The target is a globin domain-containing protein from bdelloid rotifers. Its site is a mostly helical surface, where aromatic and aliphatic side chains lie among polar and charged ones.

Target sequence: MGCGSSNATSAAEPNNNITEFAVYARQVKQTWPDIKNIDKLGAKTFAYLLHKYPEFKTFYHIPEAYKTEADLLNADEVKEPGERFIAWYSDIIENSDTKFDEKLREHAIQLNNQGVRATQVKNYGDSLIHVISYELKNGLTVEEKRAWQLFCTQVSNGLAVELAKFPRKSIV

The starting design is a minibinder of four helices and 84 residues: SELERFLEAYSPEQLVTNISVGLGQMIGQQAQAEMSAEDVKAKVIEVVNGHERLKEIMKDAMPRVLEYATIMVRVVAEMREEEQ

Predicted starting complex, target first:
């Protein structure tokens, strides 16, 4: 009937995605120089993020009057944090082999101070991936797209873990 | 091997963090019911000990592995609740 040991191997076996981060990080590093030169990458990512997840406007003090993605894309209040986000992401990509944990912890402090919750951190990576995919279409191989997805997931998860260590803020 | 190149490219600290968070995500997404911290830790230990290369990589870092994976399972559970 019930068998505790019957689940150990199938449920416990880690897939290659967990142990292959360095491979994914290398492909992200190799493709990043072309990707970071996408016109208005930061502003486009944040315009998408703020439009799709309007609660993020509070974290960046974005006027509610900016409702459409086009309005957000043209706003200096969106461009500035978008550029800072890309600069941070560029730094994490370029230092993924030596200072990864330190960079995550430092950024998590900033996210906590803004009021971002651990469950919301994935929205940054998802927004970046959306814009990269839209702008490049077929410019990345299938394996490069997968590497980007897995890398962004690991960055978001690492950030979320660090952020979750802070006490949950009350809505006041 | 690919794993040896992987280990040469990254510090043990980077490997531990990334693997720990990945295990927590996998466990949390596959959970059929809410898991206690002790259930999560037992599952992580089972997975790590069932994979010889992970066991070697993680052997001196198991307290951090357990902490990070447990936190990540909690975050996944919260995400699933918020999506309801």
């Amino acid at each position: 009937m019930g068998c505790g040991s019957s689940n150990a191997t199938s449920a416990a076996e880690p897939n290659n995605n967990i142990t292959e981060f360095a491979v994914y990080a290398r492909q992200v590093k190799q493709t990043w120089p072309d990707i970071k030169n996408i016109d208005k990458l930061g502003a486009k990512t944040f315009a998408y993020l703020l439009h799709k997840y309007p609660e993020f406007k509070t974290f960046y003090h974005i006027p509610e009057a900016y409702k459409t993605e086009a309005d957000l894309l043209n706003a200096d209040e969106v461009k500035e944090p978008g550029e800072r986000f890309i600069a941070w992401y560029s730094d994490i990509i370029e230092n993924s082999d030596t200072k990864f944990d330190e960079k995550l912890r430092e950024h998590a402090i900033q996210l906590n101070n803004q009021g971002v919750r651990a469950t919301q951190v994935k929205n940054y990576g998802d927004s970046l991936i959306h814009v990269i995919s839209y702008e490049l279409k077929n410019g990345l191989t299938v394996e490069e797209k997968r590497a980007w997805q897995l890398f962004c997931t690991q960055v978001s998860n690492g950030l979320a873990v660090e952020l979750a260590k802070f006490p949950r803020k009350s809505i006041v | 091997s690919e794993l040896e190149r992987f280990l040469e490219a990254y510090s043990p600290e980077q490997l531990v963090t990334n693997i720990s968070v990945g295990l927590g995500q996998m466990i949390g997404q596959q959970a059929q019911a809410e898991m206690s911290a002790e259930d999560v830790k037992a599952k992580v230990i089972e997975v790590v000990n069932g994979h010889e290369r992970l066991k070697e990589i993680m052997k001196d870092a198991m307290p951090r592995v357990l902490e990070y994976a447990t936190i990540m399972v909690r975050v996944v559970a919260e995400m699933r609740e918020e999506e309801q």

All structures and binding outcomes here come from computation, not measurement. Each candidate mutates the parent, meaning the best design so far. Residues belong to the binder unless identified as the target's.

## Candidate 1

Loop residue Y10 lies against target F21, A22, S96 and D97, while M79 in helix 4 rests on target T119 and K122. What does Y10R/M79I do?

Computed binding goes down sharply. The binder adopts a different pose, with R10 only grazing target T19 and I79 meeting target R117 and T119. Lost aromatic packing is a plausible cause, though either mutation could be responsible.

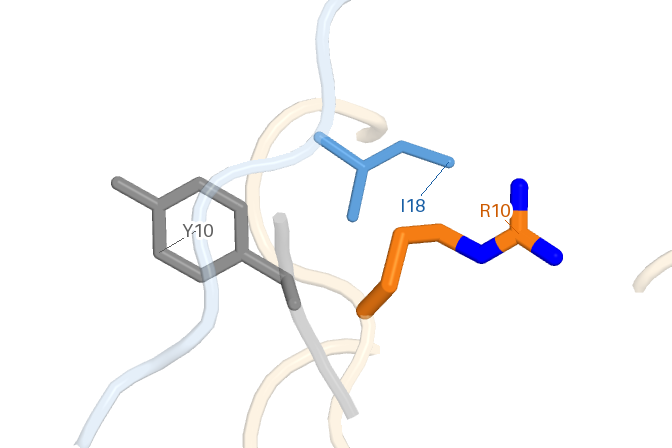
Y10R near target I18, with the old binder laid onto the new pose, the old side chain gray, the new one orange and the target blue. In every panel, a dashed line is a polar contact in that particular model; the text follows the consensus of the predictions, so the two can differ.

## Candidate 2

E46 in helix 3 has no lasting target contact. How does E46M/M79N fare, which also replaces the methionine lying on target T119 and K122?

Predicted binding is greatly reduced, and the pose changes. M46 finds no steady partner, while N79 hydrogen-bonds to target T119 but no longer reaches target K122. The shorter, polar side chain may cover this patch poorly, although the pair does not isolate its effect.

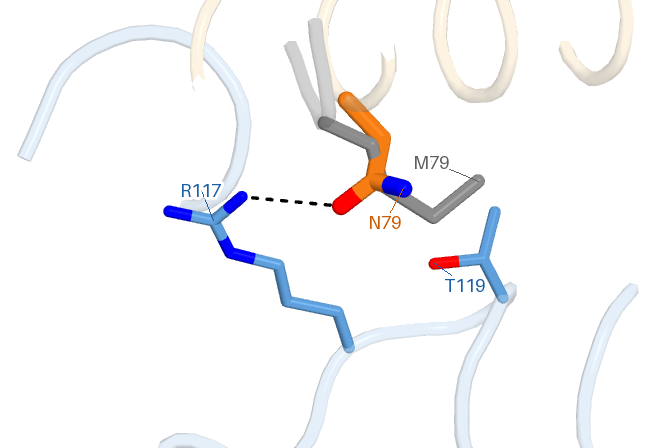
M79N with target R117 and T119, the old binder laid onto the new pose.

## Candidate 3

R5 in helix 1 makes no consistent contact with the target. Does R5K matter?

Predicted binding is essentially unchanged, and the parent stays. K5 also lacks a partner, and F6 loses its contact with target T19. Keeping the charge at a position outside the interface probably disturbs little.

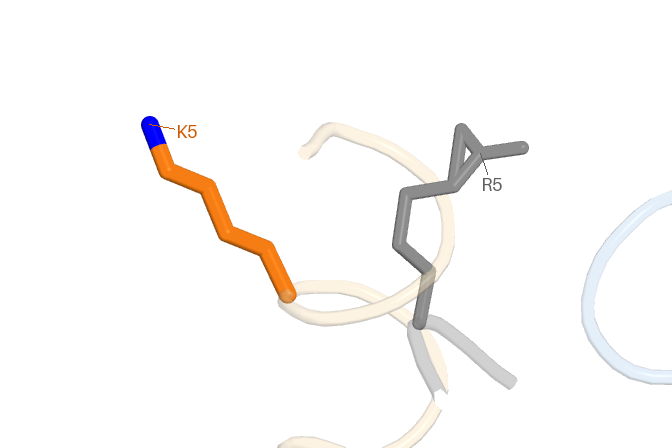
R5K, with the old binder laid onto the new pose and no target residue near enough to draw.

## Candidate 4

E13 in helix 2 presses against target D101 despite their like charges, and R64 in helix 4 brushes the same aspartate. What follows from E13D/R64F?

Predicted affinity decreases steeply. Neither new residue holds a contact, the pose shifts, and Q14 stops packing against target D97. Removing a positive charge beside an acidic patch may be costly, but so may shortening E13.

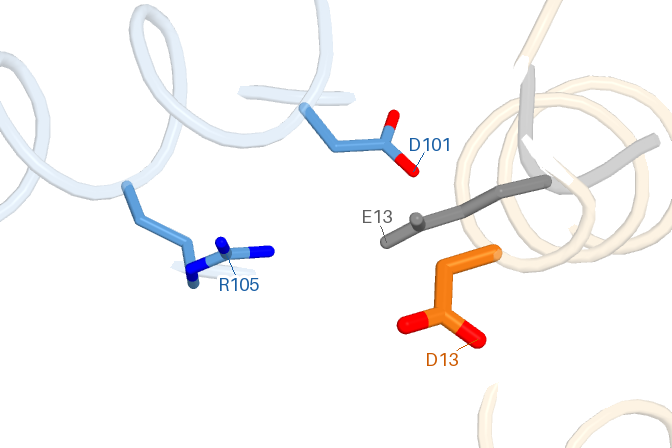
E13D with target D101 and R105.

## Candidate 5

In helix 2, N18 touches target F21 and F100 and forms a backbone hydrogen bond to target Q154, while Q29 has no steady partner. What is the effect of N18Y/Q29E?

Predicted binding is improved, and this candidate becomes the parent. Y18 lacks that hydrogen bond but nestles against target F21, F100, Q154 and V155, a largely nonpolar patch that plausibly suits a ring. E13 also gains a hydrogen bond to the backbone of target F100. E29 has no stable contact, yet the gain cannot be assigned to Y18 alone.

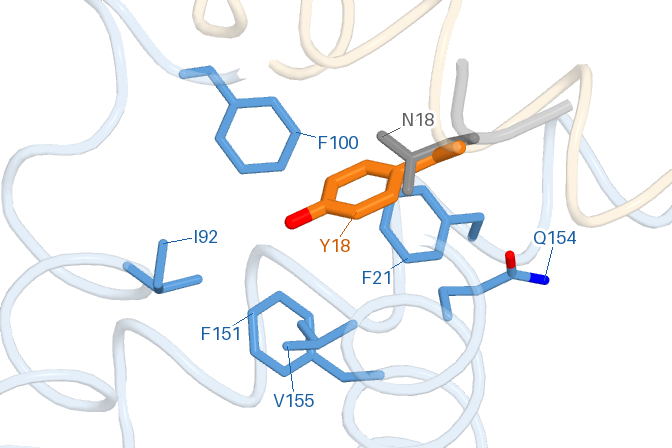
N18Y among target F21, I92, F100, F151, Q154 and V155.

## Candidate 6

In this parent, R64 forms a salt bridge with target D101. What happens with R64E?

The mutation is computed to be strongly unfavorable. E64 has no steady contact, and E13 loses its bond to the backbone of target F100. Charge reversal probably turns attraction to target D101 into repulsion, and a new salt bridge from E78 to target R168 does not make up for it.

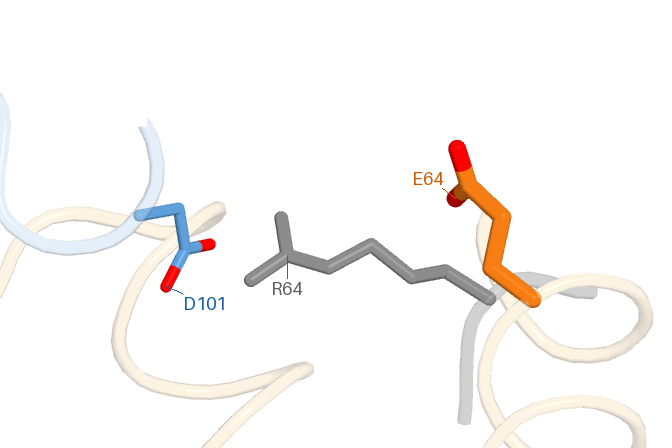
R64E beside target D101.

## Candidate 7

Y18 sits against target F21, F100, Q154 and V155. How does the design respond to Y18E?

Computed binding drops a long way. No reliable pose emerges, so the new contacts are unknown. A carboxylate is costly to pull out of water, which likely makes it a poor replacement for a ring among phenylalanines.

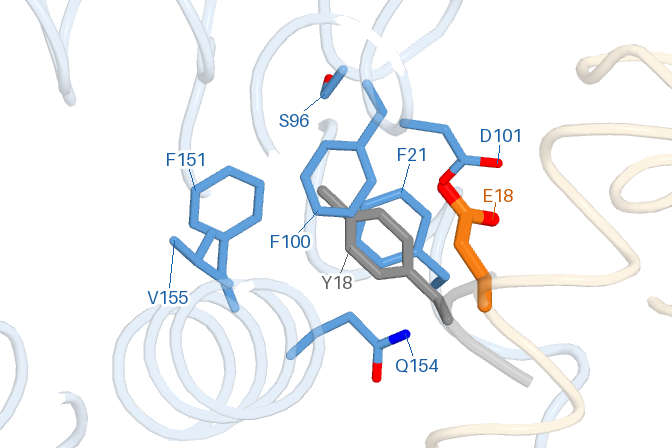
Y18E with target residues including F21, F100, Q154 and V155.

## Candidate 8

M79 still spans target T119 and K122. What does M79N do on its own?

It is predicted to impair binding severely. N79 touches both target residues, so its partners alone do not explain the result, though E13 loses hydrogen bonds to the target backbone. With isoleucine and asparagine both appearing in poorer designs, methionine's long, flexible, nonpolar chain may be the better fit.

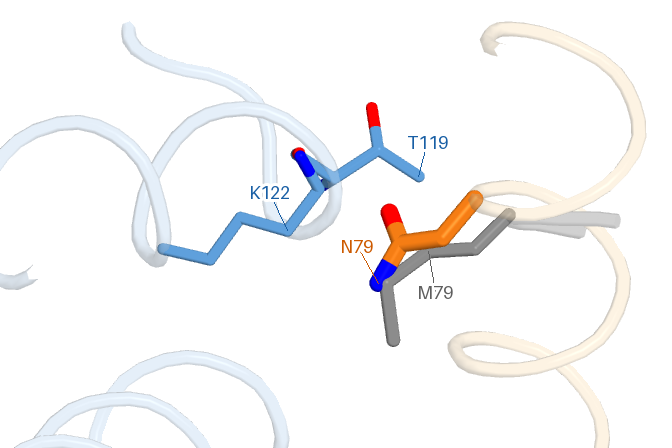
M79N with target T119 and K122.

## Candidate 9

L54 in helix 4 leans on target I18. Where does L54Q take the design?

Predicted affinity decreases greatly. Q54 only skims target N15, the pose shifts, and L3 and Y10 lose contacts with target T19 and A25, respectively. Leucine against isoleucine probably provides a hydrophobic support that a polar amide cannot.

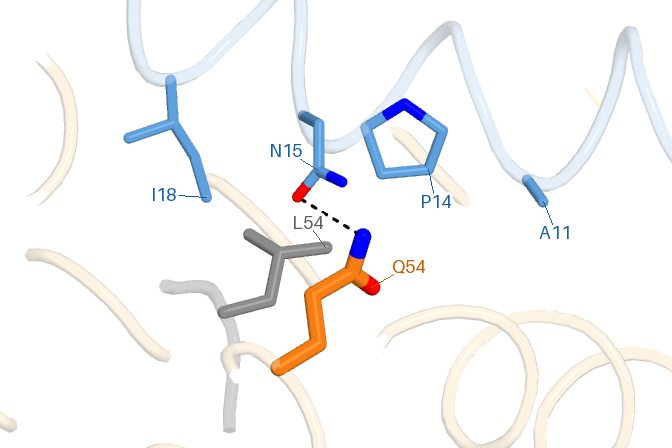
L54Q with target A11, P14, N15 and I18.

## Candidate 10

Loop residue S11 touches target D97, while Q14 in helix 2 hydrogen-bonds to target S96 and contacts target F100. What comes of S11F/Q14R?

Predicted binding is much reduced. F11 scarcely reaches target F21, and R14 stays against target F100 but bonds to the backbone of target I92. These bulkier residues may fit poorly beside the target's polar loop, though their effects cannot be separated.

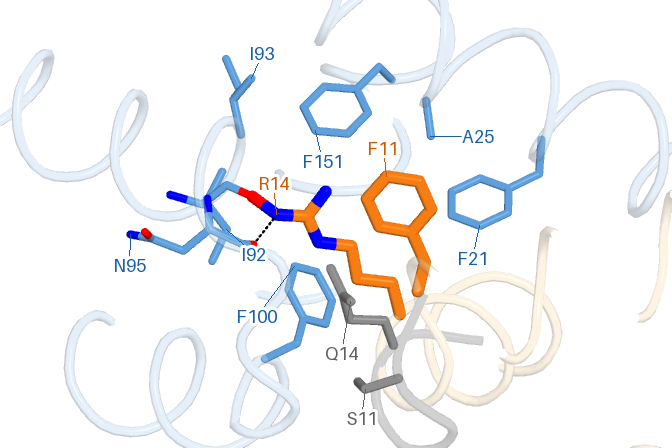
S11F/Q14R with target residues including F21, I92 and F100.

## Candidate 11

I19 in helix 2 packs against target I18. How does I19H compare with the parent?

It is computed to be highly unfavorable, and the binder cannot be placed with confidence. Histidine's flat, polar ring is presumably a poor match for an aliphatic contact, but no dependable contacts are available to confirm this.

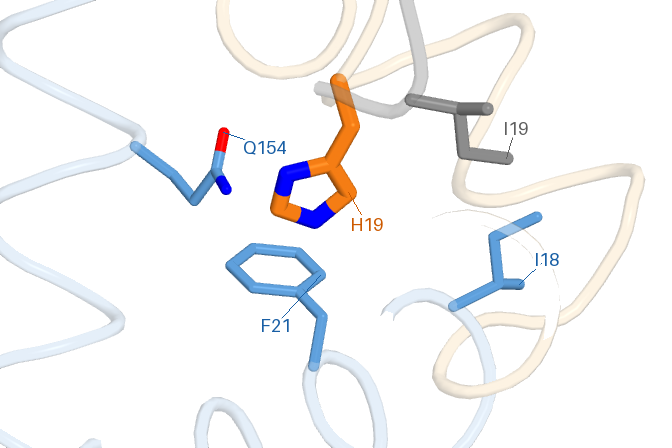
I19H with target I18, F21 and Q154, the variant laid onto the parent's pose.

## Candidate 12

E13 hydrogen-bonds to the backbone of target F100 and D101, close to that aspartate's negative charge, with which R64 pairs. What does E13K/R64K bring?

Computed binding goes down. K64 preserves the salt bridge, but K13 makes only glancing contact with target D101. Lysine cannot accept hydrogen bonds as glutamate does, which may outweigh any relief from repulsion. The change at position 64 could also contribute.

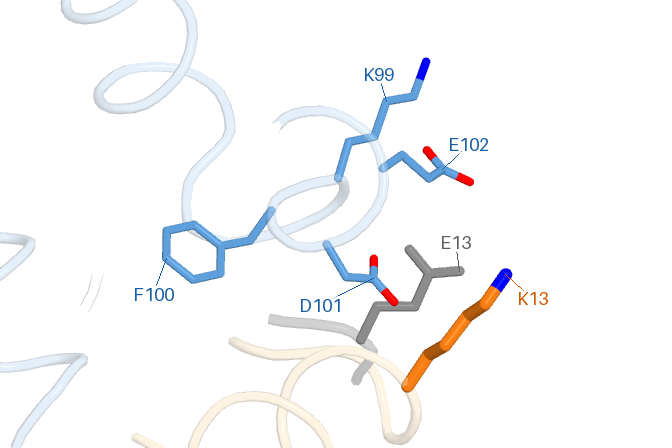
E13K with target K99, F100, D101 and E102.

## Candidate 13

Loop residue H51 touches and hydrogen-bonds to target N15. What is the result of H51N?

Predicted affinity stays about level, and the mutation is not kept. N51 lies against target P14 instead, while M26 loses its contact with that proline. The histidine's hydrogen bond appears dispensable.

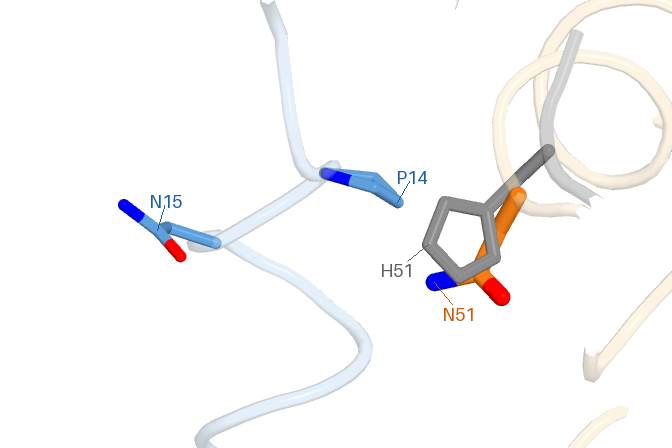
H51N with target P14 and N15.

## Candidate 14

E8 in helix 1 has no persistent target contact. Does E8A make a difference?

Computed binding goes up substantially, making this the new parent. A8 has no steady contact either, but the pose shifts: L3 meets target N15, F6 meets target T19 and E13 meets target T98, while some earlier contacts vanish. Alanine may stabilize the helix or remove an unhelpful charge, but no direct contact explains the gain.

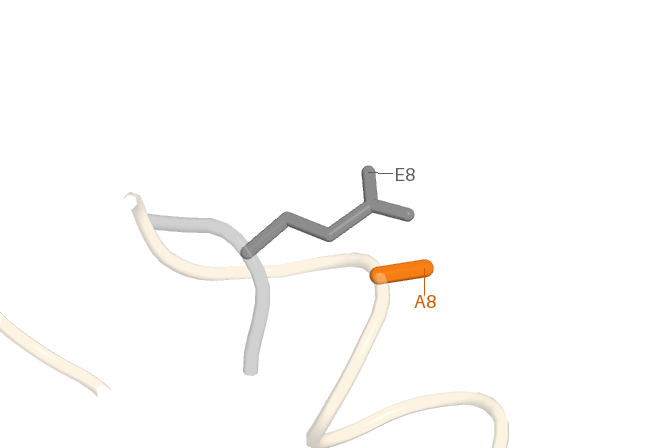
E8A, with the old binder laid onto the new pose and no target residue within drawing range.

## Candidate 15

R74 in helix 4 hydrogen-bonds to the backbone of target A164. How does R74E turn out?

Predicted binding is about the same, so R74 stays. E74 holds no contact, and T17 gains one with target T98. Unlike R64, this arginine has no salt bridge to the target, which may explain why it tolerates reversal.

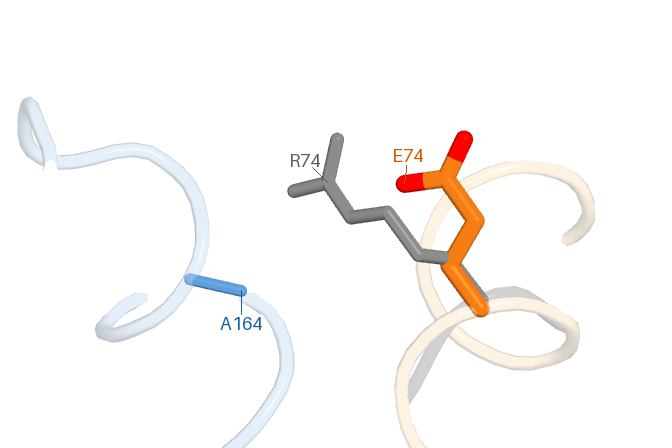
R74E near target A164.

## Candidate 16

E29 in helix 2 now lightly brushes target N17. What happens when E29Q restores the starting residue?

The reversion is predicted to impair binding greatly. Q29 has no lasting contact, and L23 gains one with target I18, which leaves the loss unexplained. Glutamate matters in this parent, perhaps through longer-range electrostatics, and so may have contributed to the gain from N18Y/Q29E.

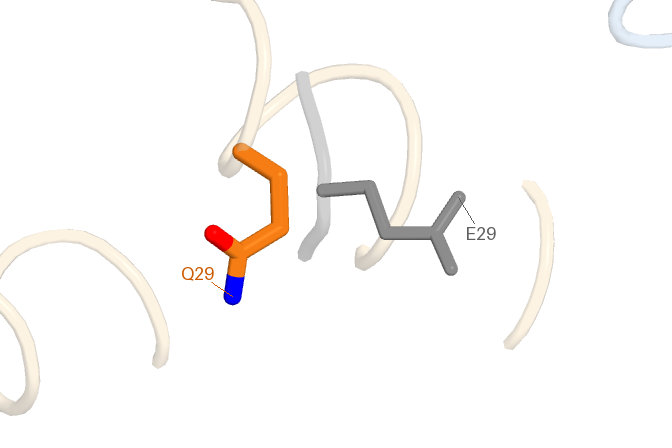
E29Q, with the old binder laid onto the new pose and no target residue close enough to show.

## Candidate 17

F6 in helix 1 covers target I18 and T19. What does F6T change?

Computed binding holds roughly steady, and the parent is retained. T6 keeps only the contact with target T19, while L23 picks up target I18 and L3 moves to target T19. These residues may compensate for the missing ring.

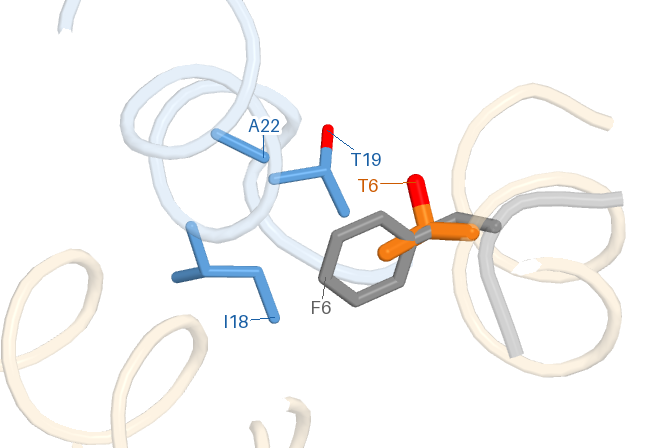
F6T with target I18, T19 and A22.

## The resulting design

The best design is candidate 14, which carries E8A/N18Y/Q29E and has far better predicted binding than the start: SELERFLAAYSPEQLVTYISVGLGQMIGEQAQAEMSAEDVKAKVIEVVNGHERLKEIMKDAMPRVLEYATIMVRVVAEMREEEQ

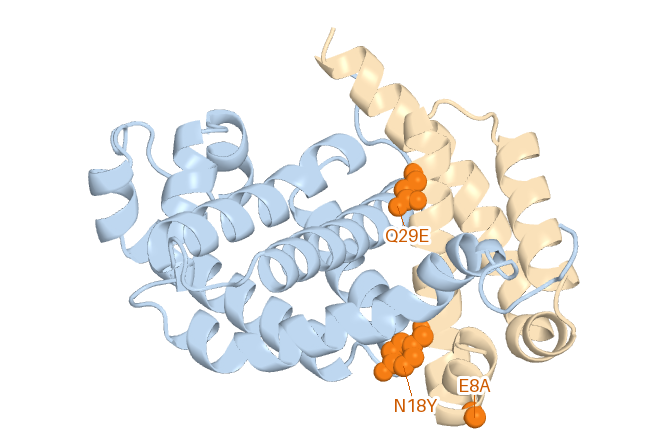
The whole final complex, with the target pale blue, the binder pale orange and the side chains of E8A/N18Y/Q29E as orange spheres.

The predictions favor a nonpolar center on binder helix 2. In the final pose, aromatic Y18 lies against target F21, A22 and D97, aliphatic I19 meets target I18, and V21 contacts target F21, F100 and Q154. Polar residues flank them, with Q14 hydrogen-bonding to target D97 and Q25 to target E20 and Y24, although V21 and Q25 are untested by mutation.

On helix 4, the predictions favor a positive residue at 64 facing target D101, methionine at 79 against target T119 and K122, and leucine over glutamine at 54. Y68, I71 and M72 surround target V161, while E67 and E82 pair with target K165 and R117, respectively; these contacts are also untested. Alanine at 8 and glutamate at 29 are favored despite lacking steady contacts, whereas positions 5, 6, 51 and 74 tolerate the mutations tried.

For this target, the predictions argue against placing charged or strongly polar side chains at binder positions 18, 19, 54 and 79, reversing the charge at 64, neutralizing E29, or enlarging positions 11 and 14 together.